Minibinder design against an alphaproteobacterial metal-binding protein

The binder covered a surface of the target, a metal-binding protein from Alphaproteobacteria, where a tryptophan lay among several arginines.

Target sequence: MQNDPQSSAESELLVCVKCRRGPEAPADDRRPGRRLYDRLCALGPPAGVRLRAVECLQNCEAGCTVALRGAGRWTYVYGQLDDEAHAETLLDGAGRYHATADGLIPWRERPEHFKRNCVARVPPATFPDPLQETDQ

Starting binder, 77 residues: WSRRQIYRRGMRIARETARQVLRENPKFKSVDIYVDRDEMDNPVFVAEFRRSAKGEVEMYADVLMYSNGSYEIEYTN

Predicted structure:
Amino acid sequence: MQNDPQSSAESELLVCVKCRRGPEAPADDRRPGRRLYDRLCALGPPAGVRLRAVECLQNCEAGCTVALRGAGRWTYVYGQLDDEAHAETLLDGAGRYHATADGLIPWRERPEHFKRNCVARVPPATFPDPLQETDQ
Amino acid sequence: WSRRQIYRRGMRIARETARQVLRENPKFKSVDIYVDRDEMDNPVFVAEFRRSAKGEVEMYADVLMYSNGSYEIEYTN
């Protein structure tokens, strides 16, 4: 048997690099989302987590925005991220996310930012429809 | 307890908790409640308290529901 499932278990941390137009945005050399992305790259993601830049997650008014996703896992979108304050928390949370089979970090071990700034959660494709009819 | 019973009880507890916090903290003028999930897919009701609708959240009350009908409330400033 030569099967290796490890490559299919990878999680992705998507970072919006085009965040936020505000009164001060034109004065900055880089946008806050790009600074967050660069800092995450410099720190290095935990094993099994891949960083990925994306251009918009449609949460422009709420600080930097990221998403965590992986095969068989719930997808979580987090906002209100600060490029200086939250990079290490984000990587710690991404590692905890990856360590689960379904993306549901135990509530008491969930980073505070993840408890307070979840914009959306999306079920994995295999999640059953709660309105599915009973077997006839 | 059915999943519907747990949800309804938890929302009631969260609303009662929010009213108590508002009474005890007159500075708060706004509260919003949303629902997240724990690792067992049980609801966690999060009440967010602000001095105004456009202000930052200054306090949280997390109502953690369990399958057996028990619950816990955690406060965070």

The binder's four strands met this surface with aliphatic side chains against the target's Trp107 and acidic ones against its Arg108, Arg110, Arg116 and Arg121. All substitutions were in the binder, and each mutant was made from and compared with the best design so far, called the parent sequence. Every structure and outcome here was computed, and none was checked by experiment.

1. Glutamate 48 to histidine and glutamate 72 to glutamine were assessed together; the binder was predicted to underperform the parent sequence badly. Glu48 had only grazed the target's Arg116, while Glu72, on strand 4, had formed a salt bridge with its Arg108. Neutral glutamine cannot supply that charge, but no reliable complex emerged and neither substitution was tested alone.

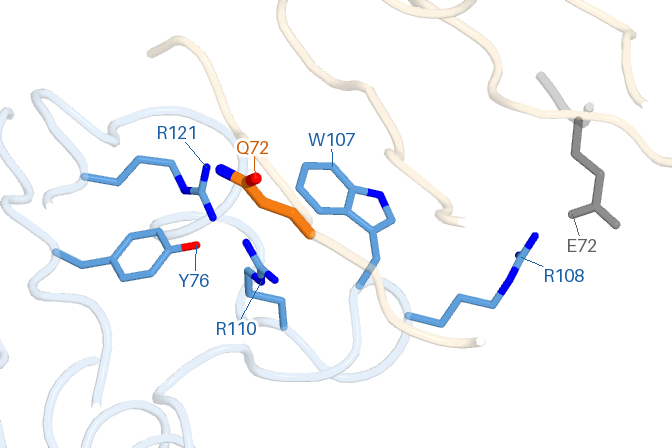
Glutamate 72 to glutamine, overlaid on the parent pose near target Trp107, Arg108 and Arg110, with the old side chain gray, the new one orange and target residues blue. The close-ups each come from a single predicted structure, whose polar contacts are dashed; only those that persist from model to model count as bonds in the text.

2. Against the parent sequence, arginine 37 to tyrosine with glutamate 74 to aspartate likely lost heavily on binding. Arg37, on strand 1, had packed against the target's Arg121 despite their like charges and made a backbone hydrogen bond to its Arg110. Binder Glu74 had paired with target Arg108. The mutant's placement was uncertain, and either substitution could have been responsible.

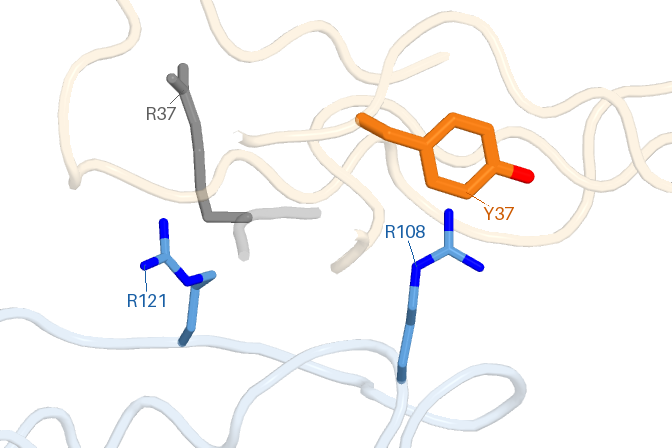
Arginine 37 to tyrosine, overlaid on the parent pose with target Arg108 and Arg121.

3. According to the structural model, arginine 37 to tyrosine alone greatly decreased binding. Removing a positive charge beside the target's Arg121 might have seemed helpful, yet no dependable pose was found. The old contacts did not explain the loss.

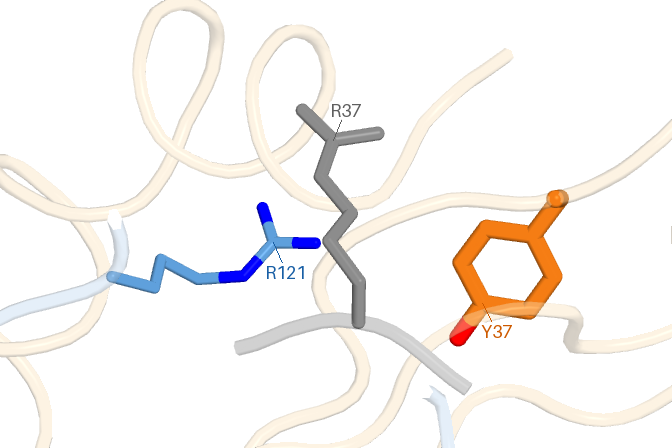
Arginine 37 to tyrosine, overlaid on the parent pose beside target Arg121.

4. Isoleucine 13 to valine, glutamate 72 to glutamine and glutamate 74 to aspartate were assessed; the binder fell far below the parent sequence in predicted binding and had no settled position. Ile13, in the helix, had made no lasting target contact. Both glutamates had paired with the target's Arg108, so neutralizing one and shortening the other plausibly weakened that anchor.

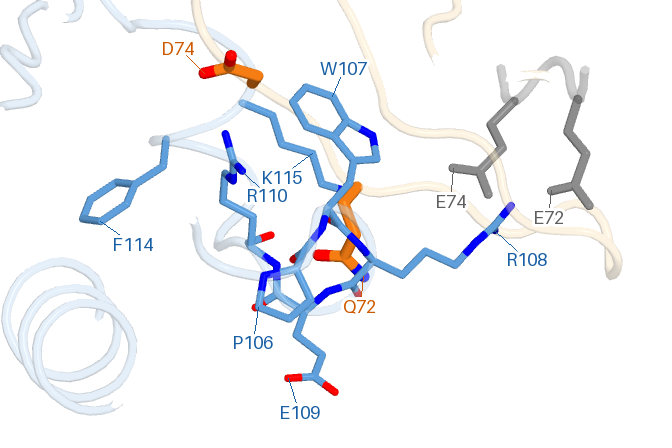
Glutamate 72 to glutamine and glutamate 74 to aspartate, overlaid on the parent pose near target Trp107, Arg108 and Lys115.

5. Against the parent sequence, arginine 4 to histidine with glutamate 48 to histidine likely lost by a wide margin on binding. Arg4, in the helix, had no persistent target contact, and Glu48, on strand 2, only brushed the target's Arg116. Such sparse contacts did not explain why no convincing complex formed.

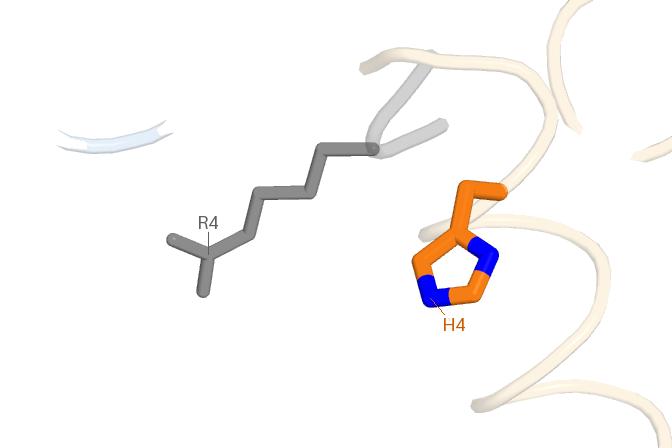
Arginine 4 to histidine, overlaid on the parent pose, with no target residue close enough to draw.

6. In the structural model, arginine 4 to histidine, glutamate 48 to histidine and glutamate 74 to aspartate together sharply decreased binding. Shortening the acid that paired with the target's Arg108 did not rescue the two histidines, and the binder again could not be placed reliably.

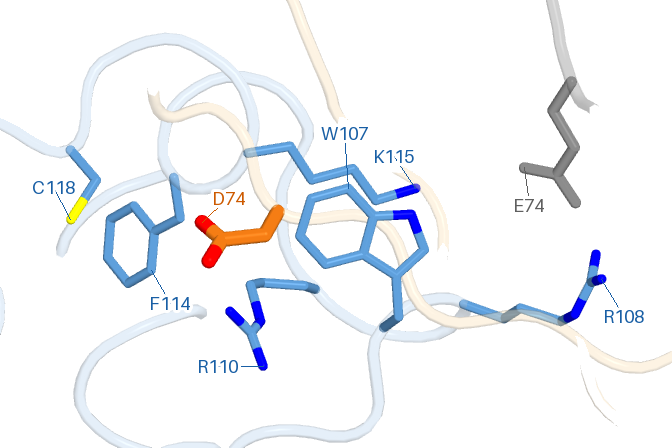
Glutamate 74 to aspartate, overlaid on the parent pose near target Trp107, Arg108 and Phe114.

7. Aspartate 36 to asparagine was assessed; the binder was predicted to underperform the parent sequence severely. Asp36, on strand 1, had rested against the target's Trp107 and formed salt bridges with its Arg110 and Arg121. Asparagine has nearly the same shape but no charge, so the absence of a credible pose suggested that the charge was essential.

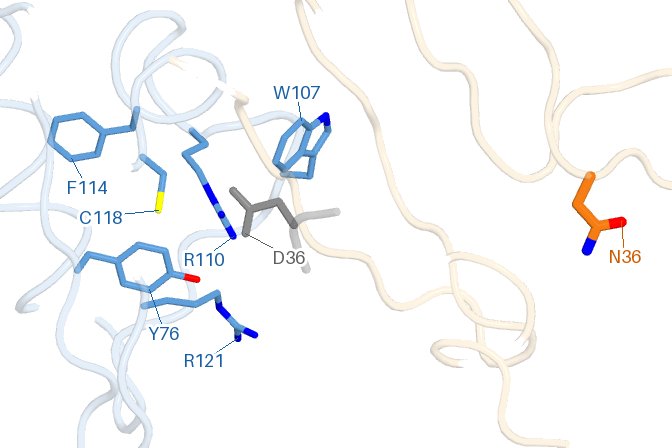
Aspartate 36 to asparagine, overlaid on the parent pose among target Trp107, Arg110 and Arg121.

8. Against the parent sequence, arginine 4 to histidine, arginine 37 to tyrosine and aspartate 41 to leucine likely won on binding. On strand 2, Asp41's salt bridge with target Arg121 gave way to Leu41 packing against the target's hydrophobic Trp74, Leu104 and Phe127. Tyr37 kept the contacts with target Arg110 and Arg121 without the repulsion, and His4 made no steady contact. Binder Tyr34 gained a hydrogen bond to the backbone of target Arg116, and binder Val35 a backbone hydrogen bond to target Arg121. Since Tyr37 alone had fared poorly, it may have needed the leucine, though no mutant isolated that effect. All three substitutions entered the parent sequence.

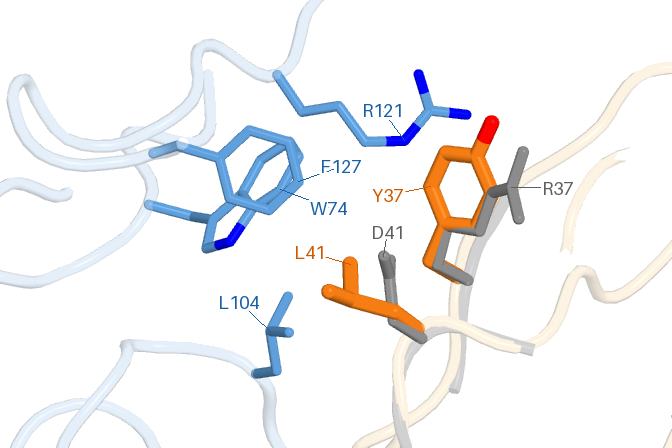
Arginine 37 to tyrosine and aspartate 41 to leucine, with target Trp74, Leu104, Arg121 and Phe127.

9. According to the structural model, glutamate 39 to aspartate, valine 46 to leucine and tyrosine 60 to tryptophan greatly decreased binding. Glu39, in a loop, had lain against the target's Pro106 and hydrogen-bonded to its Trp107 backbone. Val46 had packed against target Trp107, and Tyr60 against target Arg116. A shorter acid and two bulkier residues may have spoiled the fit, but the pose was too uncertain to tell.

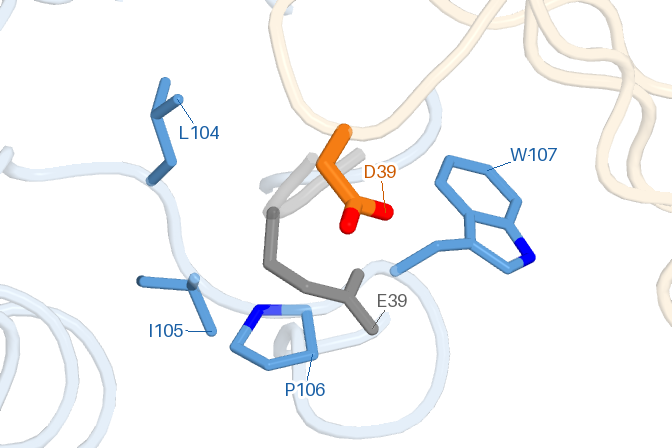
Glutamate 39 to aspartate, near target Pro106 and Trp107.

10. Aspartate 36 to glycine, tyrosine 37 to arginine and tyrosine 60 to leucine were assessed; the binder was expected to perform far worse than the parent sequence and found no clear placement. Glycine removed the carboxylate that had bridged the target's Arg110 and Arg121 and by now also hydrogen-bonded to its Tyr76. That loss may have sufficed, but the mutant also restored a positive charge beside target Arg121 and removed the ring against target Arg116.

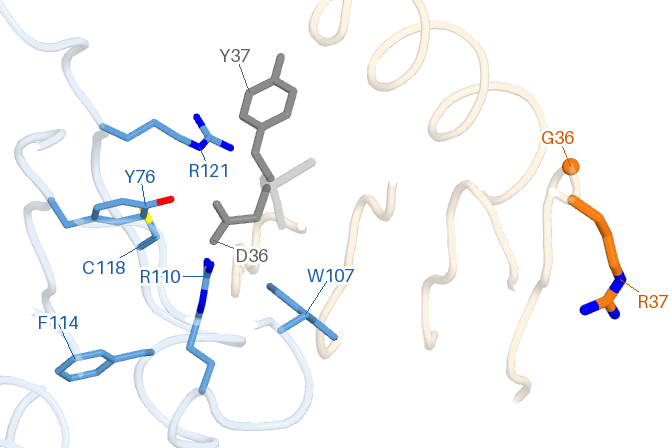
Aspartate 36 to glycine and tyrosine 37 to arginine, overlaid on the parent pose near target Tyr76, Arg110 and Arg121.

11. Against the parent sequence, tyrosine 34 to phenylalanine with glutamate 74 to glycine likely lost badly on binding. Phenylalanine lacks the hydroxyl available for Tyr34's hydrogen bond to the backbone of target Arg116. Glycine removed an acid paired with target Arg108 and tends to destabilize strands. No trustworthy pose remained to distinguish these effects.

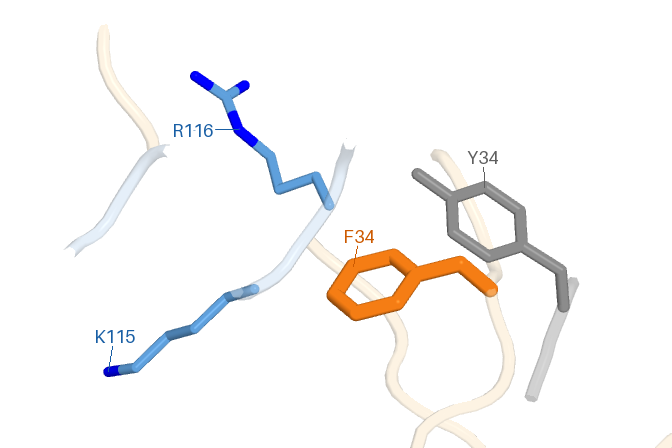
Tyrosine 34 to phenylalanine, beside target Lys115 and Arg116.

12. In the structural model, methionine 40 to tryptophan increased binding. Neither side chain at this loop position touched the target consistently. Binder Tyr34 even lost its hydrogen bond to target Arg116, and binder Leu41 its packing on target Leu104, so the contacts did not account for the gain. Trp40 may have steadied the loop, and it was carried forward.

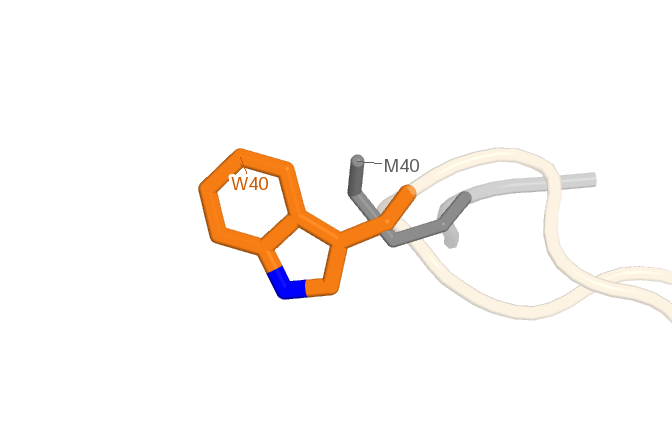
Methionine 40 to tryptophan, with no target residue close enough to draw.

13. Aspartate 38 to serine and valine 46 to alanine were assessed; the binder was predicted to trail the parent sequence by far, with no well-defined complex. Asp38, on strand 1, had lightly touched the target's Leu104, Trp107 and Arg110. Serine removed a negative charge there, while alanine may have left a gap where Val46 had met target Trp107.

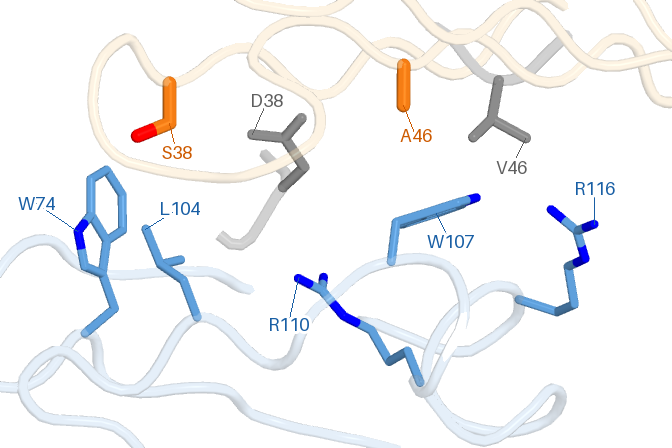
Valine 46 to alanine and aspartate 38 to serine, overlaid on the parent pose near target Leu104, Trp107 and Arg110.

14. Against the parent sequence, glutamate 39 to lysine, leucine 64 to valine and glutamate 74 to leucine likely lost heavily on binding. Lysine could not accept a hydrogen bond from the target's Trp107 backbone, valine offered less reach toward that residue's ring, and leucine could not pair with target Arg108. Any of these might explain the lack of a reliable pose.

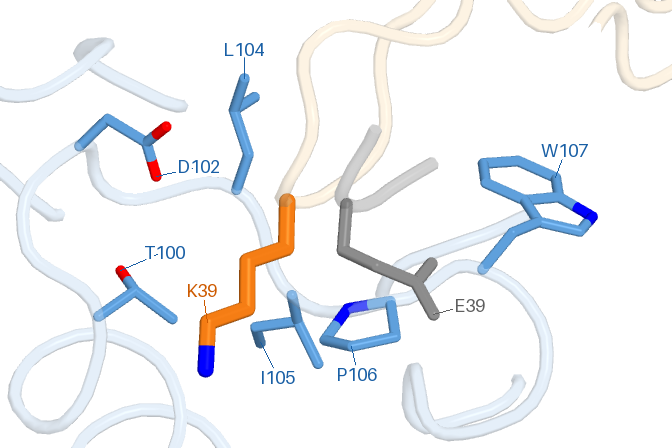
Glutamate 39 to lysine, near target Asp102, Pro106 and Trp107.

15. According to the structural model, alanine 47 to leucine with tyrosine 66 to glutamate increased binding. Position 47, on strand 2, had no regular target contact before or after. On strand 3, Tyr66's hydrogen bond to target Arg108 disappeared and Glu66 made no steady replacement, while binder Asp62 gained packing against target Trp107. Better internal packing or longer-range attraction to the arginines could have helped, but the substitutions were not separated. Both joined the parent sequence.

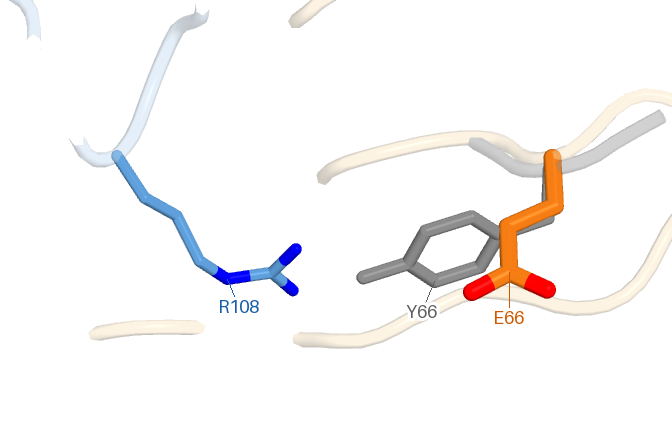
Tyrosine 66 to glutamate, near target Arg108.

16. Aspartate 38 to lysine was assessed; the binder was predicted to underperform the parent sequence greatly. Where Asp38 had only skimmed the target, Lys38 packed against its Trp107 and the binder shifted. Binder Trp40 reached target Phe127, but binder Tyr37 lost the packing it had acquired on target Trp74, and binder Glu39 lost its hold on target Pro106 and Trp107. A long, positive side chain near target Arg110 probably displaced this segment.

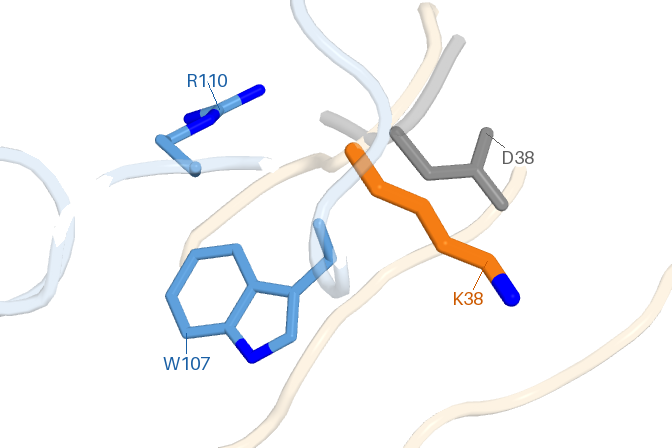
Aspartate 38 to lysine, with target Trp107 and Arg110.

17. Against the parent sequence, aspartate 38 to lysine, glycine 55 to serine and glutamate 74 to aspartate likely lost by a large margin on binding. The binder shifted again, with Lys38 now against target Leu104. Loop position 55 still made no steady contact, and Asp74 retained the salt bridge to target Arg108. Binder Tyr37 left target Trp74 and switched its backbone hydrogen bond from target Arg110 to Arg121, which binder Val35 no longer held. New contacts from binder Leu41 to target Leu104 and binder Asp62 to target Trp107 evidently did not compensate.

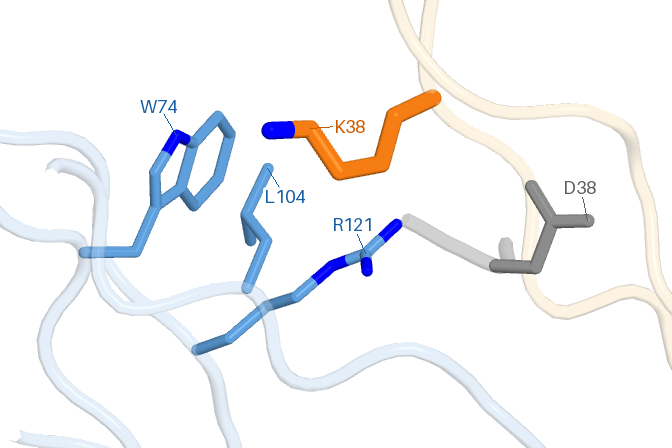
Aspartate 38 to lysine, with the old binder overlaid on the new pose near target Trp74, Leu104 and Arg121.

18. In the structural model, glutamate 74 to aspartate alone sharply decreased binding and left the binder's position unresolved. The charge was unchanged, so side-chain length probably mattered. Aspartate had reached the target's Arg108 in mutant 17, but only in a shifted, much poorer complex. Its lower preference for strands may also have contributed.

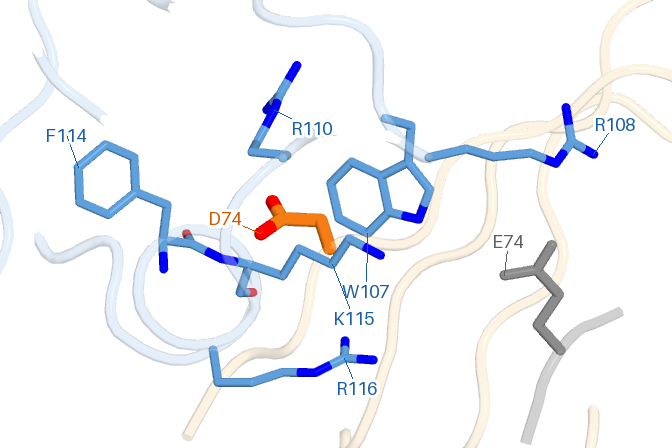
Glutamate 74 to aspartate, overlaid on the parent pose near target Trp107, Arg108 and Arg116.

19. Aspartate 36 to asparagine was assessed in the current parent sequence; the binder was predicted to underperform it severely, with no dependable pose. Asp36 had contacted the target's Tyr76 and Trp107 while bridging its Arg110 and Arg121. As in mutant 7, a neutral amide apparently could not replace the charge, despite the gains elsewhere.

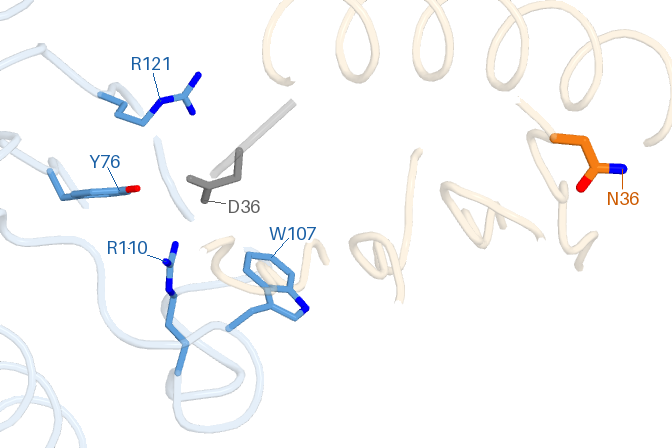
Aspartate 36 to asparagine, overlaid on the parent pose among target Tyr76, Trp107, Arg110 and Arg121.

The best design was mutant 15, carrying His4, Tyr37, Trp40, Leu41, Leu47 and Glu66. Its interface was modelled with confidence, and it was predicted to bind far better than the starting design.

Final sequence: WSRHQIYRRGMRIARETARQVLRENPKFKSVDIYVDYDEWLNPVFVLEFRRSAKGEVEMYADVLMESNGSYEIEYTN

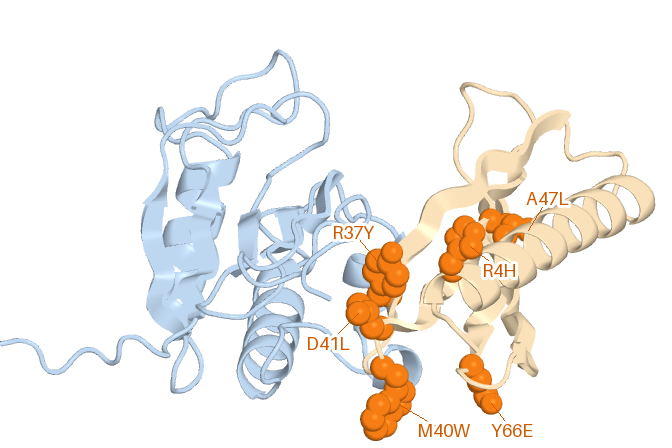
The final complex, with the target pale blue, the binder pale orange and side chains that differ from the start as orange spheres.

The predictions favored acids placed precisely against the target's arginines: binder Asp36 between Arg110 and Arg121, binder Glu72 and Glu74 at Arg108, and binder Asp62, supported by the ring of Tyr60, at Arg116. Single substitutions backed the need for charge at position 36 and the longer acid at position 74.

The favored design also set its aliphatic Val44, Val46 and Leu64 against target Trp107, with its Glu39 hydrogen-bonded to that residue's backbone. Binder Val35 and Tyr37 supplied backbone hydrogen bonds, while Tyr37 and Leu41 covered target Trp74, the leucine also reaching target Phe127. Tyr37 was favored only after it arrived with Leu41 and His4, whereas Trp40 helped without steady contact. The predictions argued against neutralizing Asp36, shortening Glu74 or placing lysine at binder position 38 and, less certainly because those substitutions came in groups, against altering Glu39 or resizing the side chains that met target Trp107.